Target, a DUF4240 domain-containing protein from Actinomycetes: MTTDPVLAARLRQCAVRDQELAKVPGKTAEDVDRWMRVAAENERFLWDVLHDRGWPGHTLVGEQGSADAMLVVQHASQDRKLQRFALGCLIEAVDAGDADAAHVAYLTDRIHLHARVPLRYGTQYERNEHGQYRLLPVEDPETLDERRARMGLEPLDVFERRLREVSGRADVLEERS

Starting design, a 69-residue minibinder: MDDLLDIAASAKNGTELFKLQDEEREKAKGDPEALAEVDKVFDFVLSYDDFFGDDGSEPSFAKELFGKR

Structure prediction before any mutation:
């Protein structure tokens, strides 16, 4: 049960609108313009939520609502400050036991991706035109699995094995340091 | 906008996307509004592109979450 089901429903609508537009096949320029406008509307809504309530945690909006908020912030492109502000709010919610620590890891790495600095948790891969995946550079690789474990993520090699199994024939290229 | 989007969408991987972004940022050098527009378009493509090997149907973090099942 959530204490703010109206907010949960609004976050759900944001995620649904985003995904419907993301999945339009053969997008025209008009489709992409509409998609970018919806993304900007979602970001502004999330910005207001964060200022008013902090991170929309499990108690407030449920696990689905929190995941919907995570989808919106992960796709943020209008103002990079939104992701950093959201990360602070999210960390506070995780410390209170009211949000998913894996989301902290993913948002941190998304911020690092946009800033083009090494990842913290190894959650982002580059897929080339041949369908091969390569882990983006990671800081302090000798302690990576320890950092991942603290955020509830499986060891990197276990994740990469699952990625190969789910993606079918795609290879995962090993990073040499 | 349309030219920038066409350029960004032409990238075959994230390395090429960043290279193209740098080229467009250089053209926008000294114009903060144009520079911001370049970054908005390229950040948008990066956020939704399938460079991480999915078909564009799930957020990039879904691969990690999916693997925990």
């Amino acid at each position: 049960m959530t204490t703010d089901p109206v907010l949960a429903a609004r976050l759900r609508q944001c995620a649904v609108r985003d995904q419907e537009l993301a999945k339009v096949p053969g997008k025209t320029a008009e489709d992409v313009d509409r998609w970018m406008r919806v993304a900007a509307e979602n970001e502004r809504f999330l910005w207001d939520v964060l200022h008013d309530r902090g991170w929309p945690g499990h108690t407030l909006v449920g696990e689905q609502g929190s995941a919907d908020a995570m989808l919106v912030v992960q796709h943020a492109s209008q103002d990079r400050k939104l992701q950093r502000f959201a990360l602070g709010c999210l960390i506070e919610a995780v410390d209170a036991g009211d949000a998913d620590a894996a989301h902290v890891a993913y948002l941190t790495d998304r911020i690092h991706l946009h800033a083009r600095v090494p990842l913290r948790y190894g959650t982002q891969y580059e897929r080339n035109e041949h369908g091969q995946y390569r882990l983006l550079p990671v800081e302090d690789p000798e302690t990576l699995d320890e950092r991942r474990a603290r955020m509830g993520l499986e060891p990197l090699d276990v994740f990469e094995r699952r990625l190969r199994e789910v993606s079918g024939r795609a290879d995962v290229l090993e990073e040499r340091s | 906008m349309d030219d920038l989007l066409d350029i960004a969408a032409s990238a075959k991987n994230g390395t090429e996307l960043f290279k193209l972004q740098d080229e467009e940022r250089e053209k926008a050098k000294g114009d903060p509004e144009a520079l911001a527009e370049v970054d908005k378009v390229f950040d948008f493509v990066l956020s939704y592109d399938d460079f991480f090997g999915d078909d564009g149907s799930e957020p990039s973090f879904a691969k990690e979450l999916f693997g925990k099942r």

The site is mostly helical. The binder's third helix lies against target W35, M36, H75, L113 and H114, its second helix meets target R116, and a loop reaches the strands carrying target R127 and Y133. All structures and binding effects here are computed, not measured, and may be mistaken.

## Step 1: F61S

Binder F61, in helix 4, rests against target Y106. Serine is predicted to be tolerated, and the start remains the working design. S61 makes no lasting contact, but the binder shifts and its F66 meets target F159, perhaps compensating.

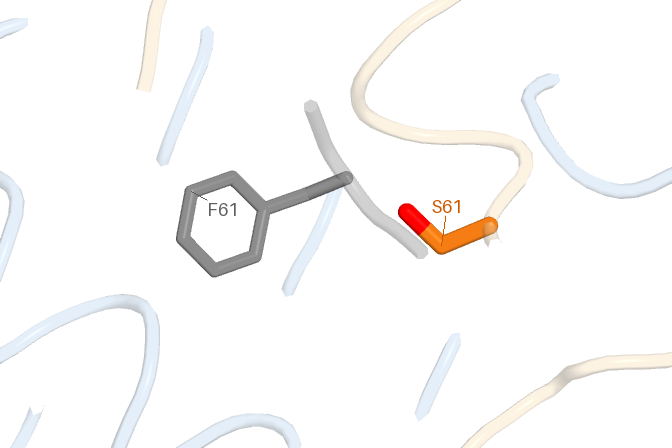
F61S, with the old binder overlaid on the new pose, the old side chain gray and the new orange; target residues, blue in other close-ups, are too distant to appear. Each close-up shows one of several predicted models, with close polar atoms joined by dashes; the text goes by what most predictions agree on, which may be fewer bonds.

## Step 2: F44Y/K68N

Binder F44, in helix 3, sits against target W35 and M36, while loop residue K68 has no stable partner. The pair is predicted to diminish binding and is dropped. The variant cannot be placed reliably. A hydroxyl may suit this nonpolar patch poorly, though neither mutation is tested alone.

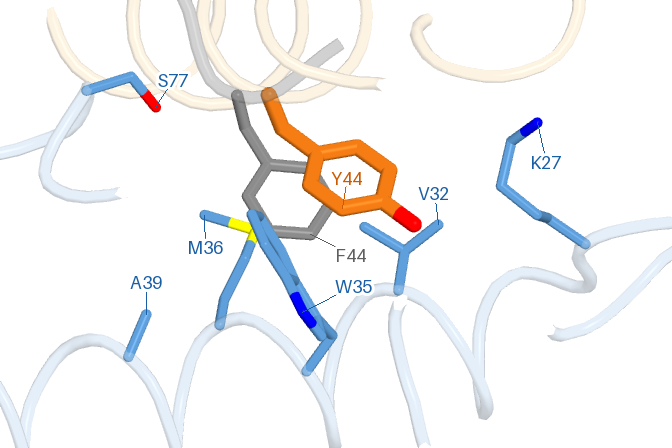
F44Y near target V32, W35, M36 and A39.

## Step 3: F44M

Methionine replaces the same ring beside target W35 and M36. The predicted effect is negative, so F44 stays. No dependable pose emerges, but a flexible chain may be a poor substitute for a flat aromatic face.

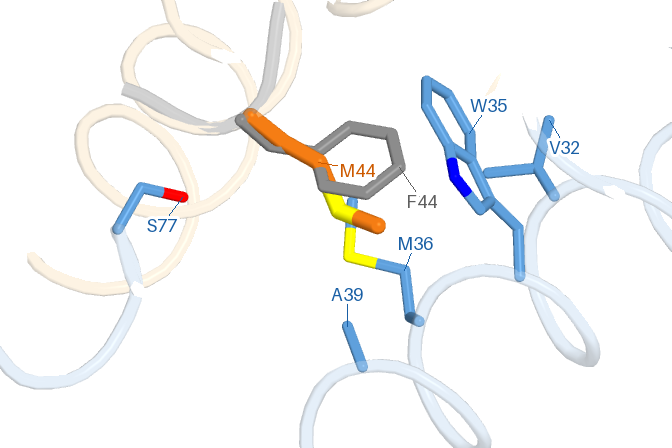
F44M with target V32, W35, M36 and A39.

## Step 4: S57H/G67N

Neither of these binder loop residues holds a contact with the target. The predicted effect is neutral, and the working design stands. The new residues also lack partners. Binder F61 leaves target Y106 as the pose moves, again suggesting that this contact is dispensable.

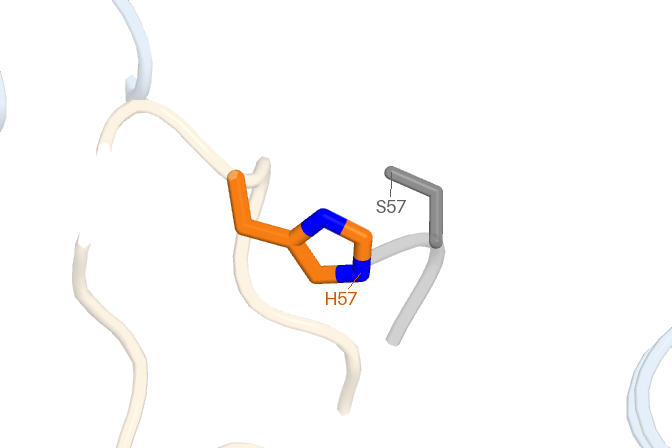
S57H, with the old binder overlaid on the new pose and no target residue in range.

## Step 5: F44D

Aspartate takes the place of the phenylalanine facing target W35 and M36. The variant is inferior by the score and is set aside. Its placement is uncertain. Burying a charge is probably costly, and the three replacements together suggest a preference for a nonpolar ring.

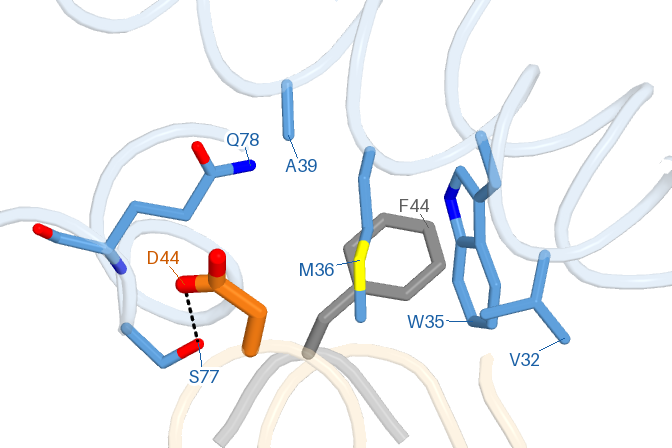
F44D beside target W35, M36, S77 and Q78.

## Step 6: T15K/K40Q

Binder T15, in helix 2, grazes target E126, and binder K40, in helix 3, leans on target Q78. The pair is predicted to be tolerated, but is not kept. K15 still only brushes E126, Q40 adds a hydrogen bond to the Q78 backbone, and binder F61 moves from target Y106 to Y125, Y133 and L163. The new hydrogen bond may merely replace one to water.

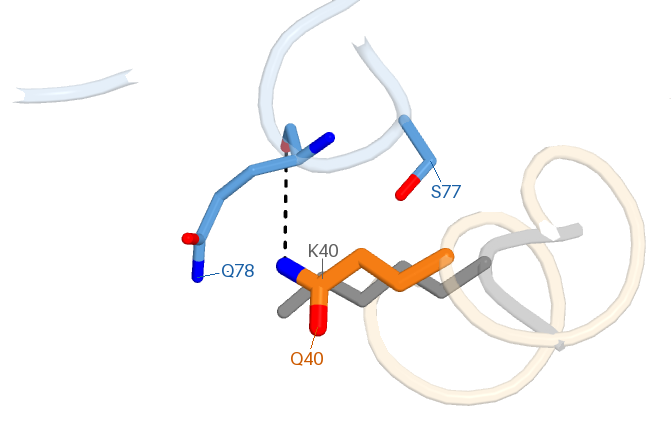
K40Q with target S77 and Q78.

## Step 7: G14I/F61T

Binder G14, in helix 2, scarcely reaches target E126, while F61 lies on target Y106. The pair is predicted to boost binding greatly and becomes the working design.

I14 nestles against target L113, E126 and L136, with a backbone hydrogen bond to E126; T61 has no lasting contact. In the shifted pose, binder Y48 hydrogen-bonds to target W35, and binder D50 forms a salt bridge with target R110. Isoleucine plausibly fills space that glycine leaves empty and steadies the helix, although its contribution is not isolated.

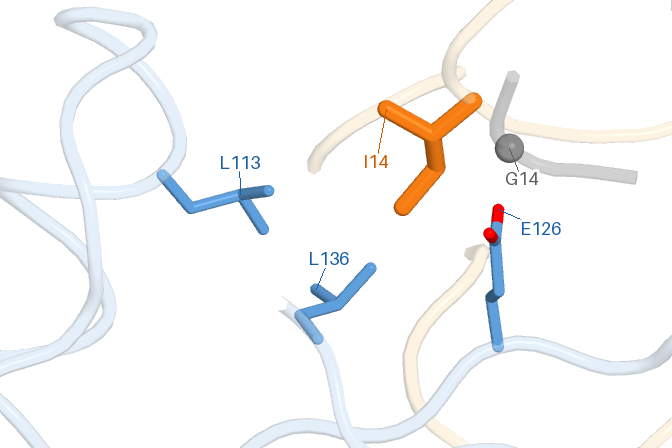
G14I among target L113, E126 and L136.

## Step 8: L46F/G53S

Binder L46, in helix 3, contacts target L113 and H114, and loop residue G53 now just skims target Y133. The variant is predicted to bind more tightly, and both mutations are carried forward.

F46 keeps leucine's partners and adds target R110, through both packing and a backbone hydrogen bond. S53 has no stable partner. Binder N13 and T15 engage target E126, and binder F18 reaches target L113, while I14 gives up some packing. The broader ring may cover this surface better, but the gain belongs to the pair.

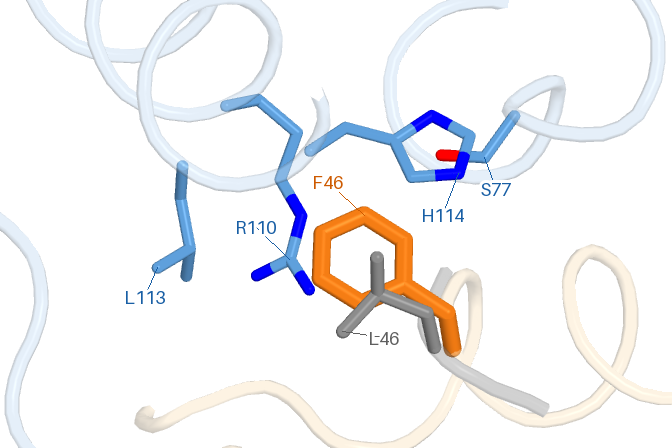
L46F with target S77, R110, L113 and H114.

## Step 9: D43Q/S47N

In helix 3, binder D43 hydrogen-bonds to target H114, and binder S47 to the backbone of target H75. The change is predicted to be very damaging and is discarded.

Q43 bonds to target R80 and H114, and N47 to H114 and the A76 backbone, but binder F46 loses target R110. Longer side chains may displace the helix, or the lost negative charge may matter. Extra hydrogen bonds do not guarantee improvement.

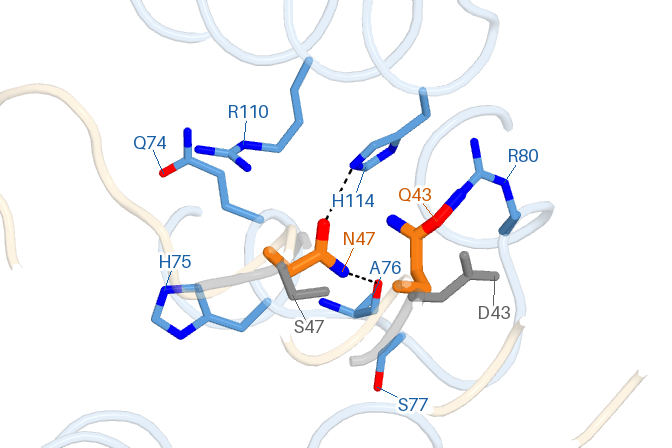
D43Q/S47N near target H75, A76, S77, R80 and H114.

## Step 10: I14M

Binder I14 touches target L113 and bonds through its backbone to target E126. With methionine, the design is predicted to bind much more weakly, so isoleucine stays. M14 retains both interactions, and although the pose moves, the contacts do not explain so large a loss. Isoleucine's compact, branched shape may fit better.

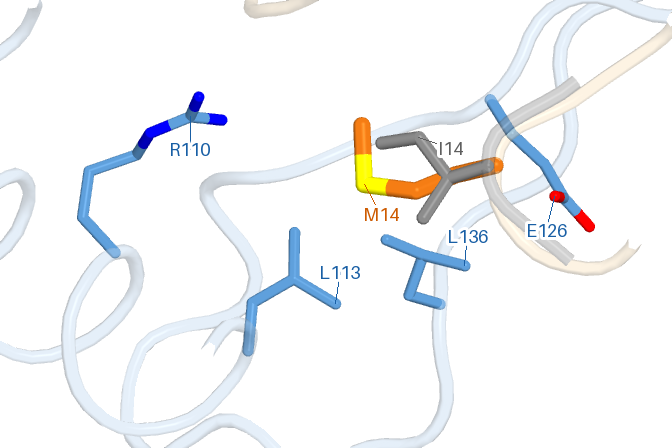
I14M beside target R110, L113, E126 and L136.

## Step 11: D22T/D43P

Binder D22, in helix 2, forms a salt bridge with target R116, and D43 bonds to target H114. The variant is far inferior by the score and is dropped. It has no reliable placement. Threonine cannot make the salt bridge, and proline probably distorts helix 3; either could be responsible.

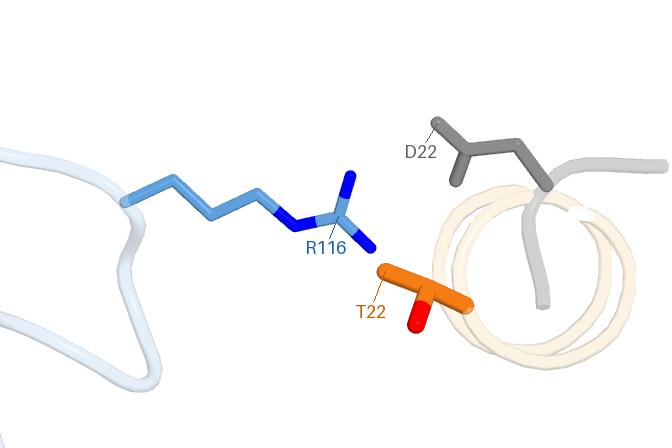
D22T and target R116, with the variant overlaid on the earlier design's pose.

## Step 12: F51P

Binder F51, in the loop after helix 3, lies against target Y125, Y133 and L163. Proline is predicted to be advantageous and joins the working design.

P51 only grazes Y125, but the pose adjusts and neighboring binder F52 now occupies that same patch. Proline restricts the backbone and may hold the loop in a shape that presents F52 well.

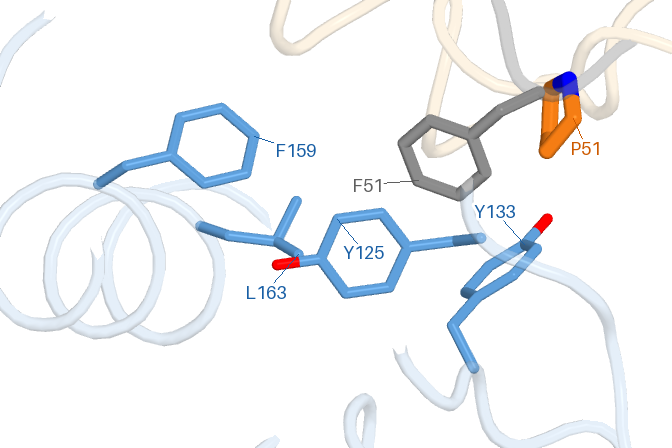
F51P with target Y125, Y133, F159 and L163.

## Step 13: D43N/S53N

Binder D43 rests on target H114 and hydrogen-bonds to it, while S53 lacks a regular partner. The predicted effect is strongly negative, and neither mutation is kept.

N43 only brushes target S77, R80 and H114, N53 remains unengaged, and binder F46 loses its backbone bond to target R110. Asparagine is close to aspartate in size, which points to charge near target R80 and H114, though S53N may contribute.

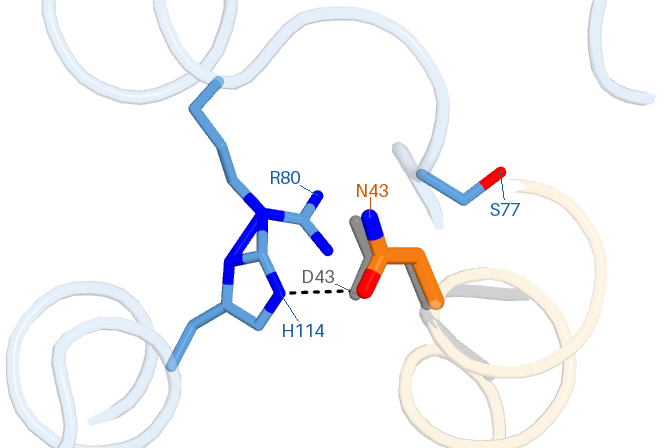
D43N near target S77, R80 and H114.

## Step 14: F18Y/D22E

In helix 2, binder F18 covers target L113 and R116, and D22 pairs with that arginine. These conservative mutations are predicted to diminish binding sharply and are set aside. No trustworthy pose results. Since glutamate keeps the charge, its extra length or tyrosine's hydroxyl may be the difficulty.

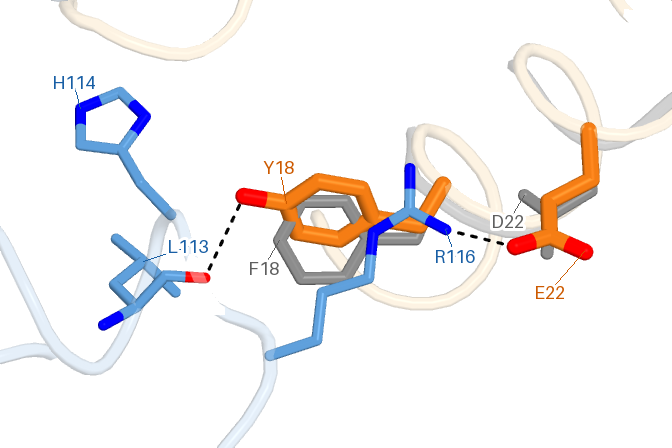
F18Y/D22E with target L113, H114 and R116.

## Step 15: Y48N/F66V

Binder Y48, in helix 3, sits among target D18, A22, W35 and H75, hydrogen-bonding to D18 and W35. F66, in helix 4, now has no lasting contact. The variant is predicted to bind far more weakly and is discarded.

N48 touches only W35, V66 stays unengaged, and the binder's hydrogen bonds from D43 to target H114 and from F46 to target R110 disappear. Asparagine is probably too short to fill tyrosine's place, although the mutations are not separated.

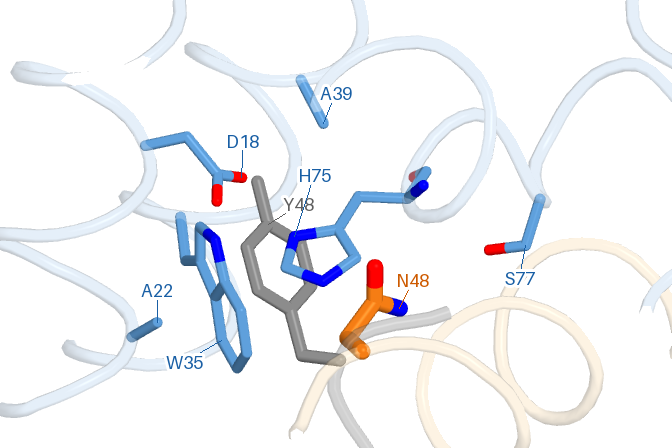
Y48N among target D18, A22, W35 and H75.

## Step 16: D22L/F66Y

Binder D22 pairs with target R116, whereas F66 has no stable partner. The change is predicted to be highly damaging, and the working design stands. The variant cannot be positioned with confidence. Every replacement of D22 fares badly, suggesting that both charge and length matter, but each comes with a second mutation.

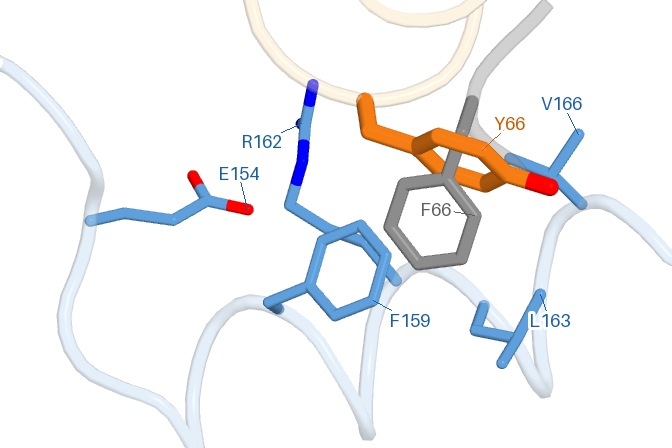
F66Y near target F159, R162, L163 and V166.

## The resulting design

The best design overall comes from step 12. It carries G14I/L46F/F51P/G53S/F61T and is predicted to bind far more tightly than the start, with a confidently modelled interface.

Its sequence: MDDLLDIAASAKNITELFKLQDEEREKAKGDPEALAEVDKVFDFVFSYDDPFSDDGSEPSTAKELFGKR

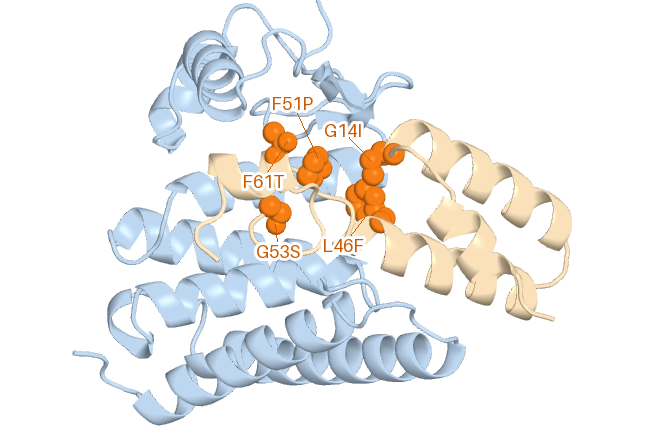
The final complex, with the target pale blue, the binder pale orange and side chains that differ from the start as orange spheres.

## What this target wants

The predictions favor an aromatic face on binder helix 3: F44 against target W35 and M36, F46 across target R110, L113 and H114, and Y48 bonding to target D18 and W35. On helix 2, they favor branched I14 and nonpolar F18 against target L113. Short acidic side chains appear preferred at binder positions 22 and 43, facing target R116 and H114, though that evidence, like that for positions 18, 46 and 48, comes from paired mutations. In the binder loop, proline is favored at 51, with F52 covering target Y125, Y133 and L163.

Binder positions 15, 40, 57, 61 and 67 accept the substitutions tried. The predictions argue against replacing F44, putting methionine at 14, shrinking Y48 or altering either aspartate, even to a close chemical relative.